Client: The target is the MAGE domain of human melanoma-associated antigen B18.

Target sequence: LNKKVVSLVHFLLQKYETKEPITKGDMIKFVIRKDKCHFNEILKRASEHMELALGVDLKEVDPIRHYYAFFSKLDLTYDETTSDEEKIPKTGLLMIALGVIFLNGNRAPEEAVWEIMNMMGVYADRKHFLYGDPRKVMTKDLVQLKYLEYQQVPNSDPPRYEFLWGPRAHAETSKMKVLEFVAKIHDTVPSAFPSCYEEA

Starting binder: MNQRRLIILALIVAAVMEIRAEDDDELREELEGEIRFLLLMLQAQAIWFGESEEELREEIRRVMKNEGGQSDERIEKLLNVIYGR

Predicted starting complex, target first:
Amino acid sequence: LNKKVVSLVHFLLQKYETKEPITKGDMIKFVIRKDKCHFNEILKRASEHMELALGVDLKEVDPIRHYYAFFSKLDLTYDETTSDEEKIPKTGLLMIALGVIFLNGNRAPEEAVWEIMNMMGVYADRKHFLYGDPRKVMTKDLVQLKYLEYQQVPNSDPPRYEFLWGPRAHAETSKMKVLEFVAKIHDTVPSAFPSCYEEA
Amino acid sequence: MNQRRLIILALIVAAVMEIRAEDDDELREELEGEIRFLLLMLQAQAIWFGESEEELREEIRRVMKNEGGQSDERIEKLLNVIYGR
Repeated sequence: LNKKVVSLVHFLLQKYETKEPITKGDMIKFVIRKDKCHFNEILKRASEHMELALGVDLKEVDPIRHYYAFFSKLDLTYDETTSDEEKIPKTGLLMIALGVIFLNGNRAPEEAVWEIMNMMGVYADRKHFLYGDPRKVMTKDLVQLKYLEYQQVPNSDPPRYEFLWGPRAHAETSKMKVLEFVAKIHDTVPSAFPSCYEEA
Repeated sequence: MNQRRLIILALIVAAVMEIRAEDDDELREELEGEIRFLLLMLQAQAIWFGESEEELREEIRRVMKNEGGQSDERIEKLLNVIYGR
């Protein structure tokens, strides 16, 4: 039951971020499933977590079709959602990728990047509650935004692909910042990576 | 504070609250893993934008106290778990 409460919070937060409609049917179908006799308890606990963390109330706005909507208890303060951090999509995925690229000598086989992503629960062929479609984010969105380059390894047979830092990554962050993050993942300090530390 | 950071904090709080009611060691480990992942995502944002660790900790305190209604004692206990202290 507690697992279903956490899973429902994931579902609701995704809908809150994307502003998609929320129905009882979808909550049961995708999250609660066989525990539907506990729907009201699970929804109540998940709603309490949403209120506690975001100051929003989840209410049924169409009792016939069972649609739900969020209402801000802090009233009209949603302008805070337009911070500069929302303009750089998926910073966590980007930092992981930049780190793997740096550690691999500034070019990383696609497989090496996905291996690390998979260890963190992010899979190219699975929807992710925080990142949506990770393959699209990594090979299309971040490439289109010029944070990454995604290209065929020259003369590869069969064709293999690699990631590099894009020009926007070079402009907006640094190798030392990326190494600080990598060090945090390994529970160590940047100087524990001597070759990368000297380059940074 | 941006919407994505608030969402990540909401997920951390939910996981912490559900761990306290959980006696299944496998589920507890799963929730602890989710918390560690979400904390890494917060640290990635802070590093990208040049925010110090102390600035991030202070924002977490502010959100948990003002939005979450958490006591100072519980907030510091969570921060010690988050930062390994």

Consultant: All structures and binding effects here are computed predictions, not laboratory measurements.

Client: What do the binder mutations E34N, W48I and G68M do?

Consultant: Predicted affinity decreases. The binder's Glu34 originally hydrogen-bonds to target His10, and its Trp48 fills a largely hydrophobic pocket that includes target Ile88, Leu94, Met95 and Tyr147. Binder Gly68 has no stable contact. Shortening the side chains at 34 and 48 may cost those interactions, but the variant cannot be placed reliably, so the cause is uncertain.

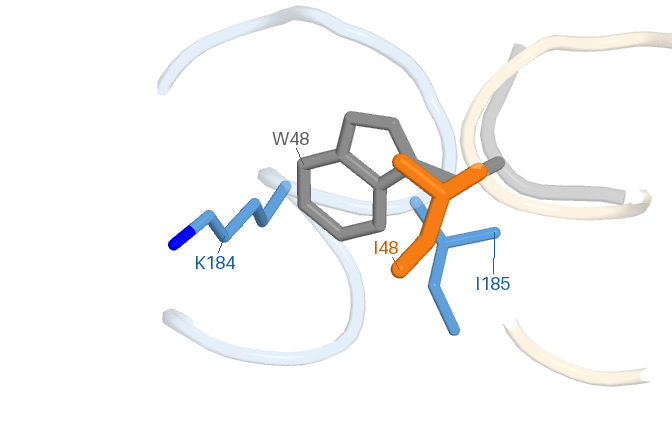
W48I near target Lys184 and Ile185, with the old binder overlaid on the new pose, the old side chain gray, the new one orange and target residues blue. In every panel, a dashed line is a polar contact in that particular model; some don't hold up in repeat predictions, and the text doesn't count them.

Client: What about L11W, W48F and E53Q?

Consultant: Computed binding goes down, so the starting binder remains the parent sequence. Tryptophan adds bulk where binder Leu11 meets target His10, Leu13 and Phe129, phenylalanine shrinks the ring at 48, and glutamine removes the charge that pairs with target Lys184. Without a dependable pose, none can be singled out.

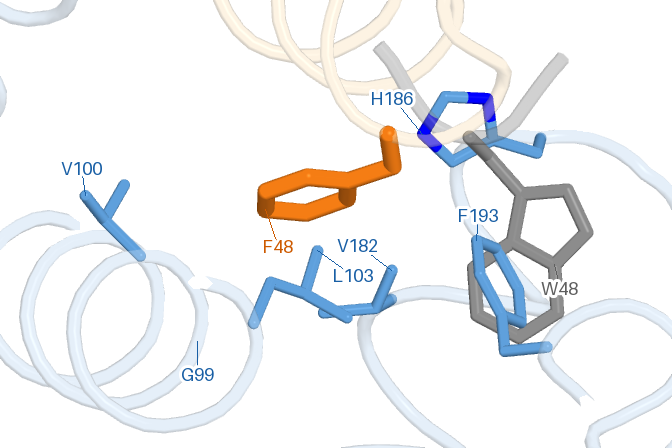
W48F, with the old binder overlaid on the new pose, near target Val100, Leu103, Val182 and Phe193.

Client: And E18P, M41Q and N80D?

Consultant: The modelled interaction gets much stronger, and this becomes the parent sequence. Binder Gln41 keeps methionine's contact with target Gly92, while its amide adds a hydrogen bond to target Tyr131. Proline at 18 gives up glutamate's contacts, including a salt bridge to target Arg45, and position 80 stays out of contact.

The binder also shifts: its Arg5 pairs with target Glu17, and its Gln3 bonds to the backbone of target Leu130. The gain could come from the new amide, from proline reseating the first helix, or both.

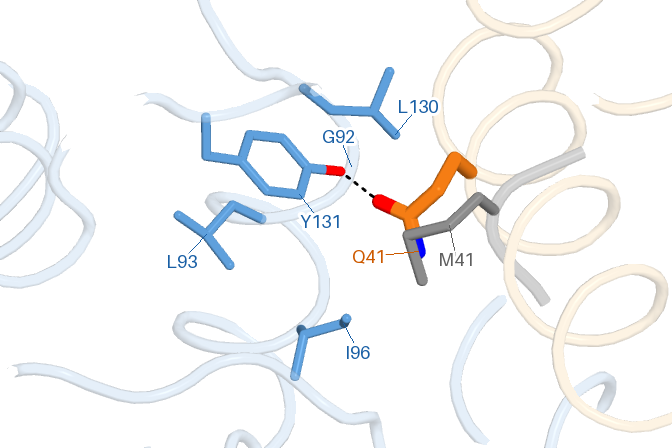
M41Q among target Gly92, Leu93, Ile96, Leu130 and Tyr131.

Client: How does a variant with A44I, Q45H and N66M fare?

Consultant: Predicted affinity decreases sharply. Binder Ala44 sits against target Met95 and Phe181, and isoleucine also reaches target Thr91, Gly92 and Ile96. More contact need not mean a better fit, as a branched side chain may crowd a space suited to alanine. Meanwhile, histidine at 45 loosens the contact with target Thr91, and methionine at 66 loses a faint one with target Leu74.

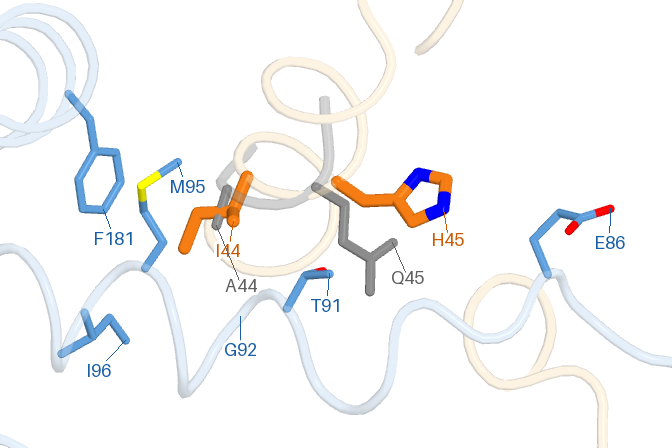
A44I and Q45H beside target Thr91, Gly92, Met95, Ile96 and Phe181.

Client: What happens with Q3I, I7F and L40M?

Consultant: Computed binding goes down steeply. Binder Gln3 hydrogen-bonds to the backbone of target Lys90 and Leu130, which isoleucine's side chain cannot do. Phenylalanine at 7 adds contact with target Tyr131, and methionine at 40 with target Met120. The lost polar anchoring plausibly outweighs this packing, though the effects are not separated.

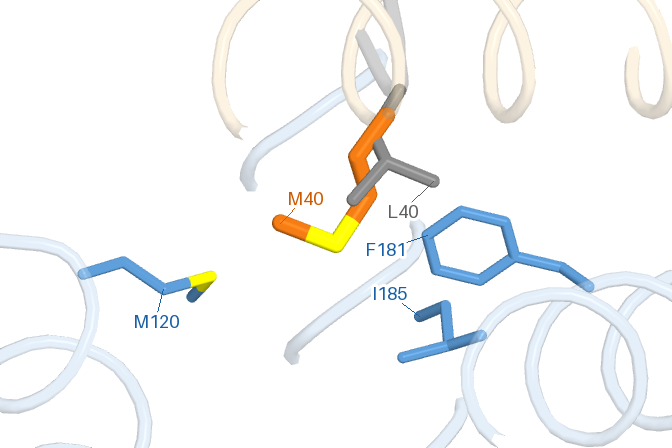
L40M beside target Met120, Phe181 and Ile185.

Client: Suppose the mutations are M17T, Q41Y and W48R?

Consultant: The modelled interaction gets far weaker, and no trustworthy pose emerges. In the parent sequence, Met17 rests on target Val6 and His49, Gln41 bonds to target Tyr131, and Trp48 occupies its pocket. Burying arginine's charge there is a likely penalty, but the shorter threonine or bulkier tyrosine could also contribute.

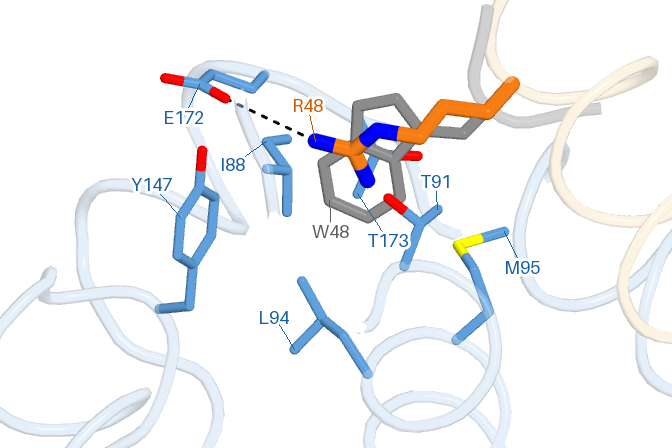
W48R with target Ile88, Leu94, Met95, Tyr147 and Glu172.

Client: What about R5M, A44M and N66M?

Consultant: There is a large decrease in predicted affinity, and the binder's placement is uncertain. Methionine at 5 cannot keep the salt bridge to target Glu17, and at 44 it may crowd target Met95 and Phe181. Both variants that enlarge Ala44 also carry N66M, however, so crowding remains an inference.

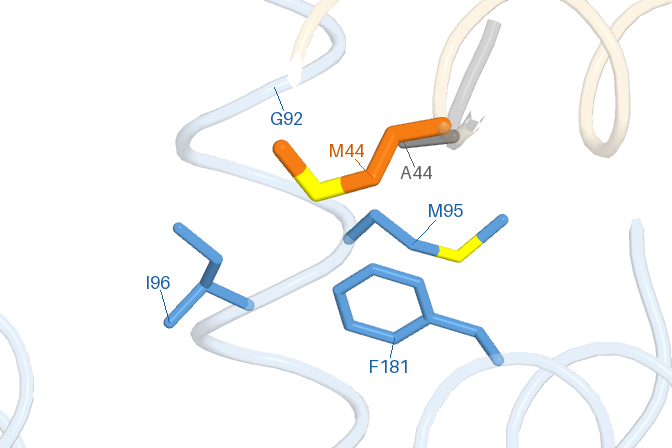
A44M among target Gly92, Met95, Ile96 and Phe181.

Client: And D23S alone?

Consultant: Computed binding stays about the same, so the mutation is not kept. Serine in this binder loop hydrogen-bonds to target Asn2, where aspartate has no lasting contact. Losses elsewhere, including the bond from binder Gln3 to target Leu130, may offset it.

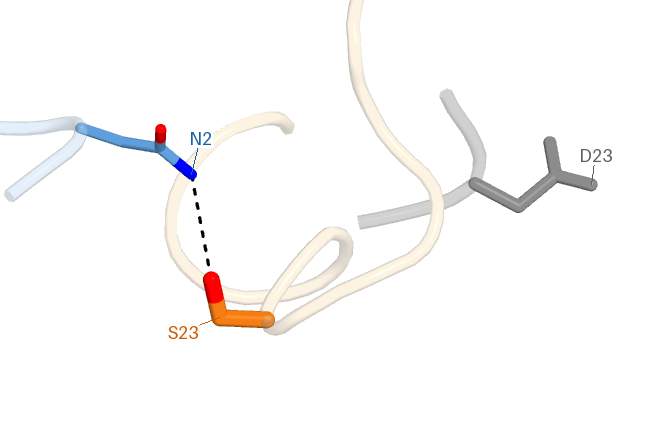
D23S near target Asn2, with the old binder overlaid on the new pose.

Client: What do N2S, W48F and G68I do?

Consultant: Predicted affinity is essentially unchanged, and the parent sequence stays. Phenylalanine at 48 retains target Thr91, Met95, Glu172 and Thr173 but loses others, including Leu94 and Tyr147, so a smaller aromatic ring may suffice. Binder position 2 only grazes the target either way, while isoleucine at 68 settles against target Leu54.

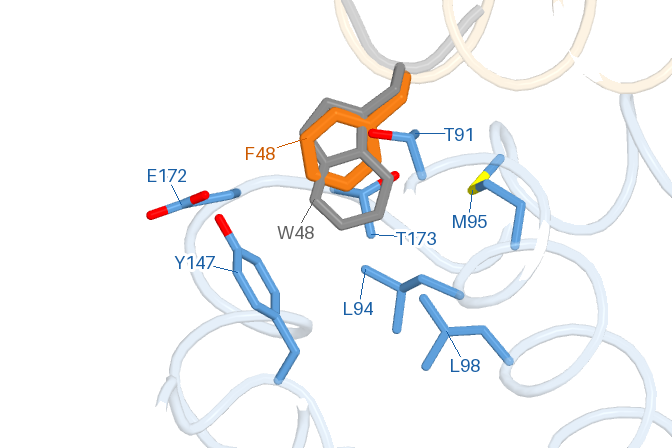
W48F with target Thr91, Leu94, Met95, Leu98 and Tyr147.

Client: And W48F paired with A46N?

Consultant: The modelled interaction holds about level, and neither mutation is carried forward. Binder position 46 does not engage the target as alanine or asparagine, and phenylalanine again covers part of the tryptophan's pocket.

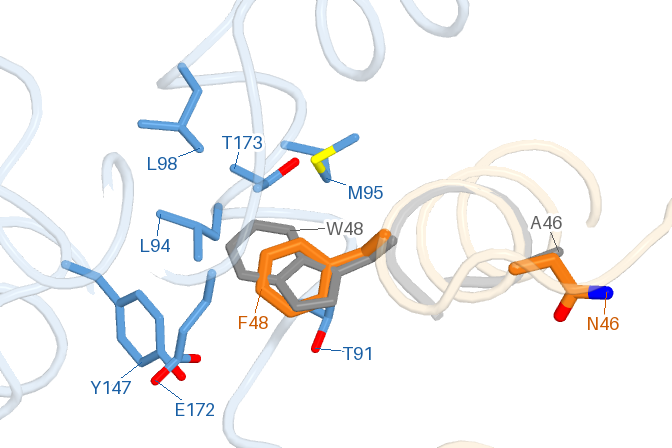
W48F and A46N, with target Thr91, Met95, Glu172 and Thr173.

Client: What does L9R do?

Consultant: Predicted affinity increases, and Arg9 joins the parent sequence. Like leucine, this first-helix arginine lies against target Tyr16 and Leu54, but it also forms a salt bridge with target Glu17. Its hydrocarbon stem and charged tip seem well suited to a hydrophobic patch with an acidic edge. The backbone of binder Asn2 gains a hydrogen bond to the same glutamate.

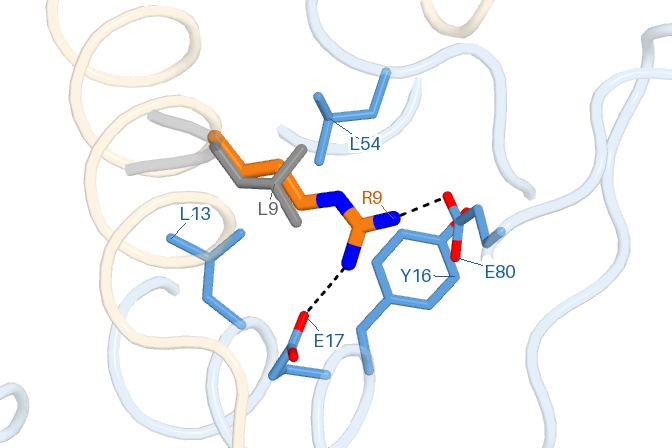
L9R among target Leu13, Tyr16, Glu17, Leu54 and Glu80.

Client: How about F37M with L40Y?

Consultant: There is no real change in computed binding, and neither is kept. Binder Phe37 touches target Met120, Val122, His128 and Tyr131, whereas methionine keeps only Met120. Tyrosine at 40 retains target Ile185 but loses Phe181. The contacts do not clearly explain why this thinner packing is tolerated.

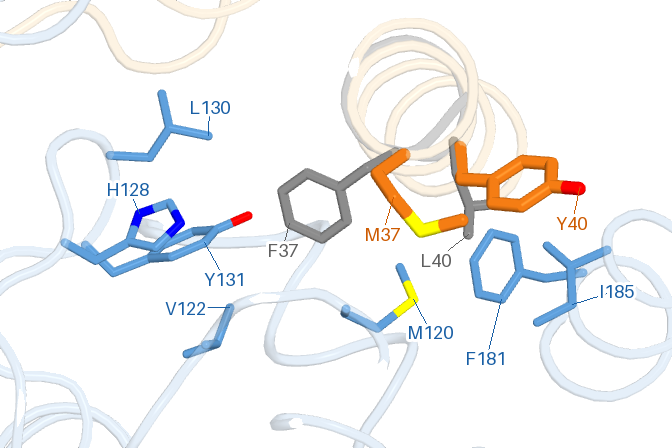
F37M and L40Y near target Met120, Val122, Tyr131, Phe181 and Ile185.

Client: And L38M with Q43V?

Consultant: These make the modelled interaction much weaker. Methionine at 38 sits more firmly on target Phe129, but valine at 43 only brushes target Lys184, which the longer glutamine lies against. The binder shifts, and its Gln3 loses its hydrogen bonds to the target backbone. That rearrangement may be the cost, and either mutation could trigger it.

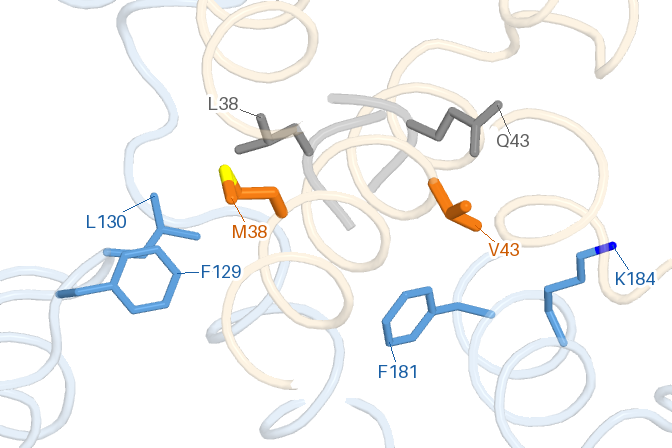
L38M and Q43V beside target Phe129, Leu130, Phe181 and Lys184.

Client: What does W48F do by itself?

Consultant: Predicted affinity hardly moves, and the parent sequence keeps Trp48. Phenylalanine preserves contact with target Ile88, Thr91, Met95, Glu172 and Thr173, and its backbone still bonds to target Lys177. Tryptophan's further reach to target Leu94, Leu98 and Tyr147 appears dispensable in this background.

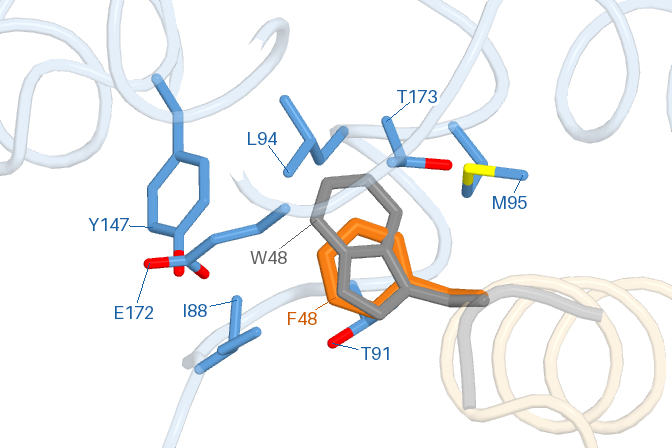
W48F among target Ile88, Thr91, Met95, Tyr147 and Thr173.

Client: What about P18K and Q70M?

Consultant: Computed binding goes up greatly, and both mutations are kept. At binder loop position 70, glutamine's hydrogen bond to the backbone of target Leu52 gives way to methionine's hydrophobic contact with target Ala53. Neither proline nor lysine at 18 holds onto the target, but removing proline may steady the first helix, where nearby Arg20 gains a hydrogen bond to target His49. The credit cannot be divided between the two.

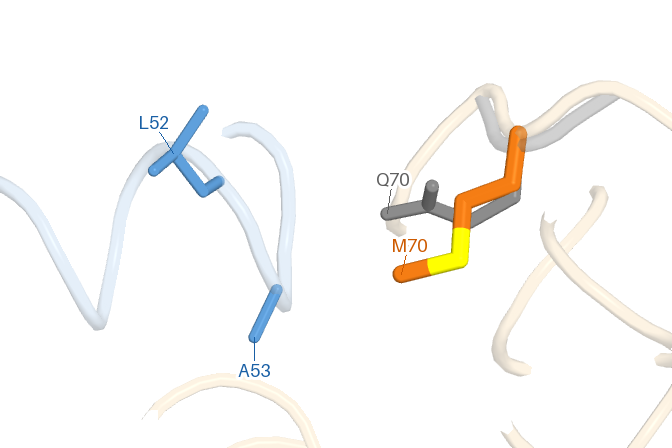
Q70M beside target Leu52 and Ala53.

Client: Which design comes out best?

Consultant: The one carrying L9R, E18K, M41Q, Q70M and N80D relative to the start. Its predicted affinity is far higher, and its interface is modelled with confidence.

Final binder: MNQRRLIIRALIVAAVMKIRAEDDDELREELEGEIRFLLLQLQAQAIWFGESEEELREEIRRVMKNEGGMSDERIEKLLDVIYGR

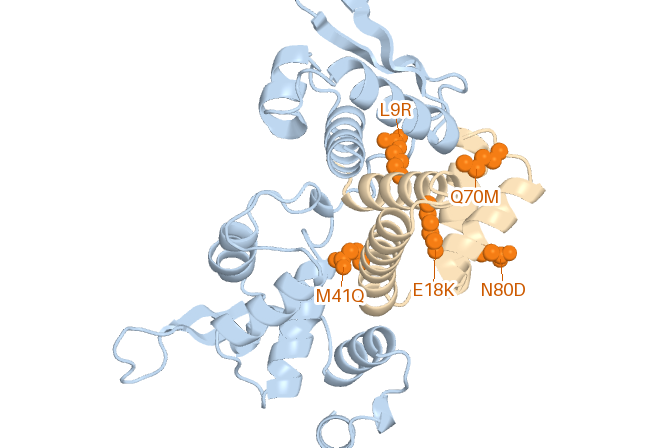
The final complex, with the target pale blue, the binder pale orange and side chains that differ from the start as orange spheres.

Client: So what does this target want from a binder?

Consultant: On the binder's first helix, the predictions favor polar anchors alongside hydrophobic packing: Gln3 for the target backbone at Leu130, and Arg5 and Arg9 for target Glu17. Arg9 is the only gain isolated by a single mutation. Lysine at 18 and methionine at 70 are favored as a pair.

On the second helix, they favor a hydrogen-bonding glutamine at 41 for target Tyr131, a long side chain at 43 along target Lys184, and a small alanine at 44 against target Met95 and Phe181. Position 48 suits an aromatic ring, either tryptophan or phenylalanine.

They argue against bulk at 44, isoleucine or arginine at 48, and hydrophobic replacements for Gln3, Arg5 or Gln43, although each of these warnings comes from variants with several mutations.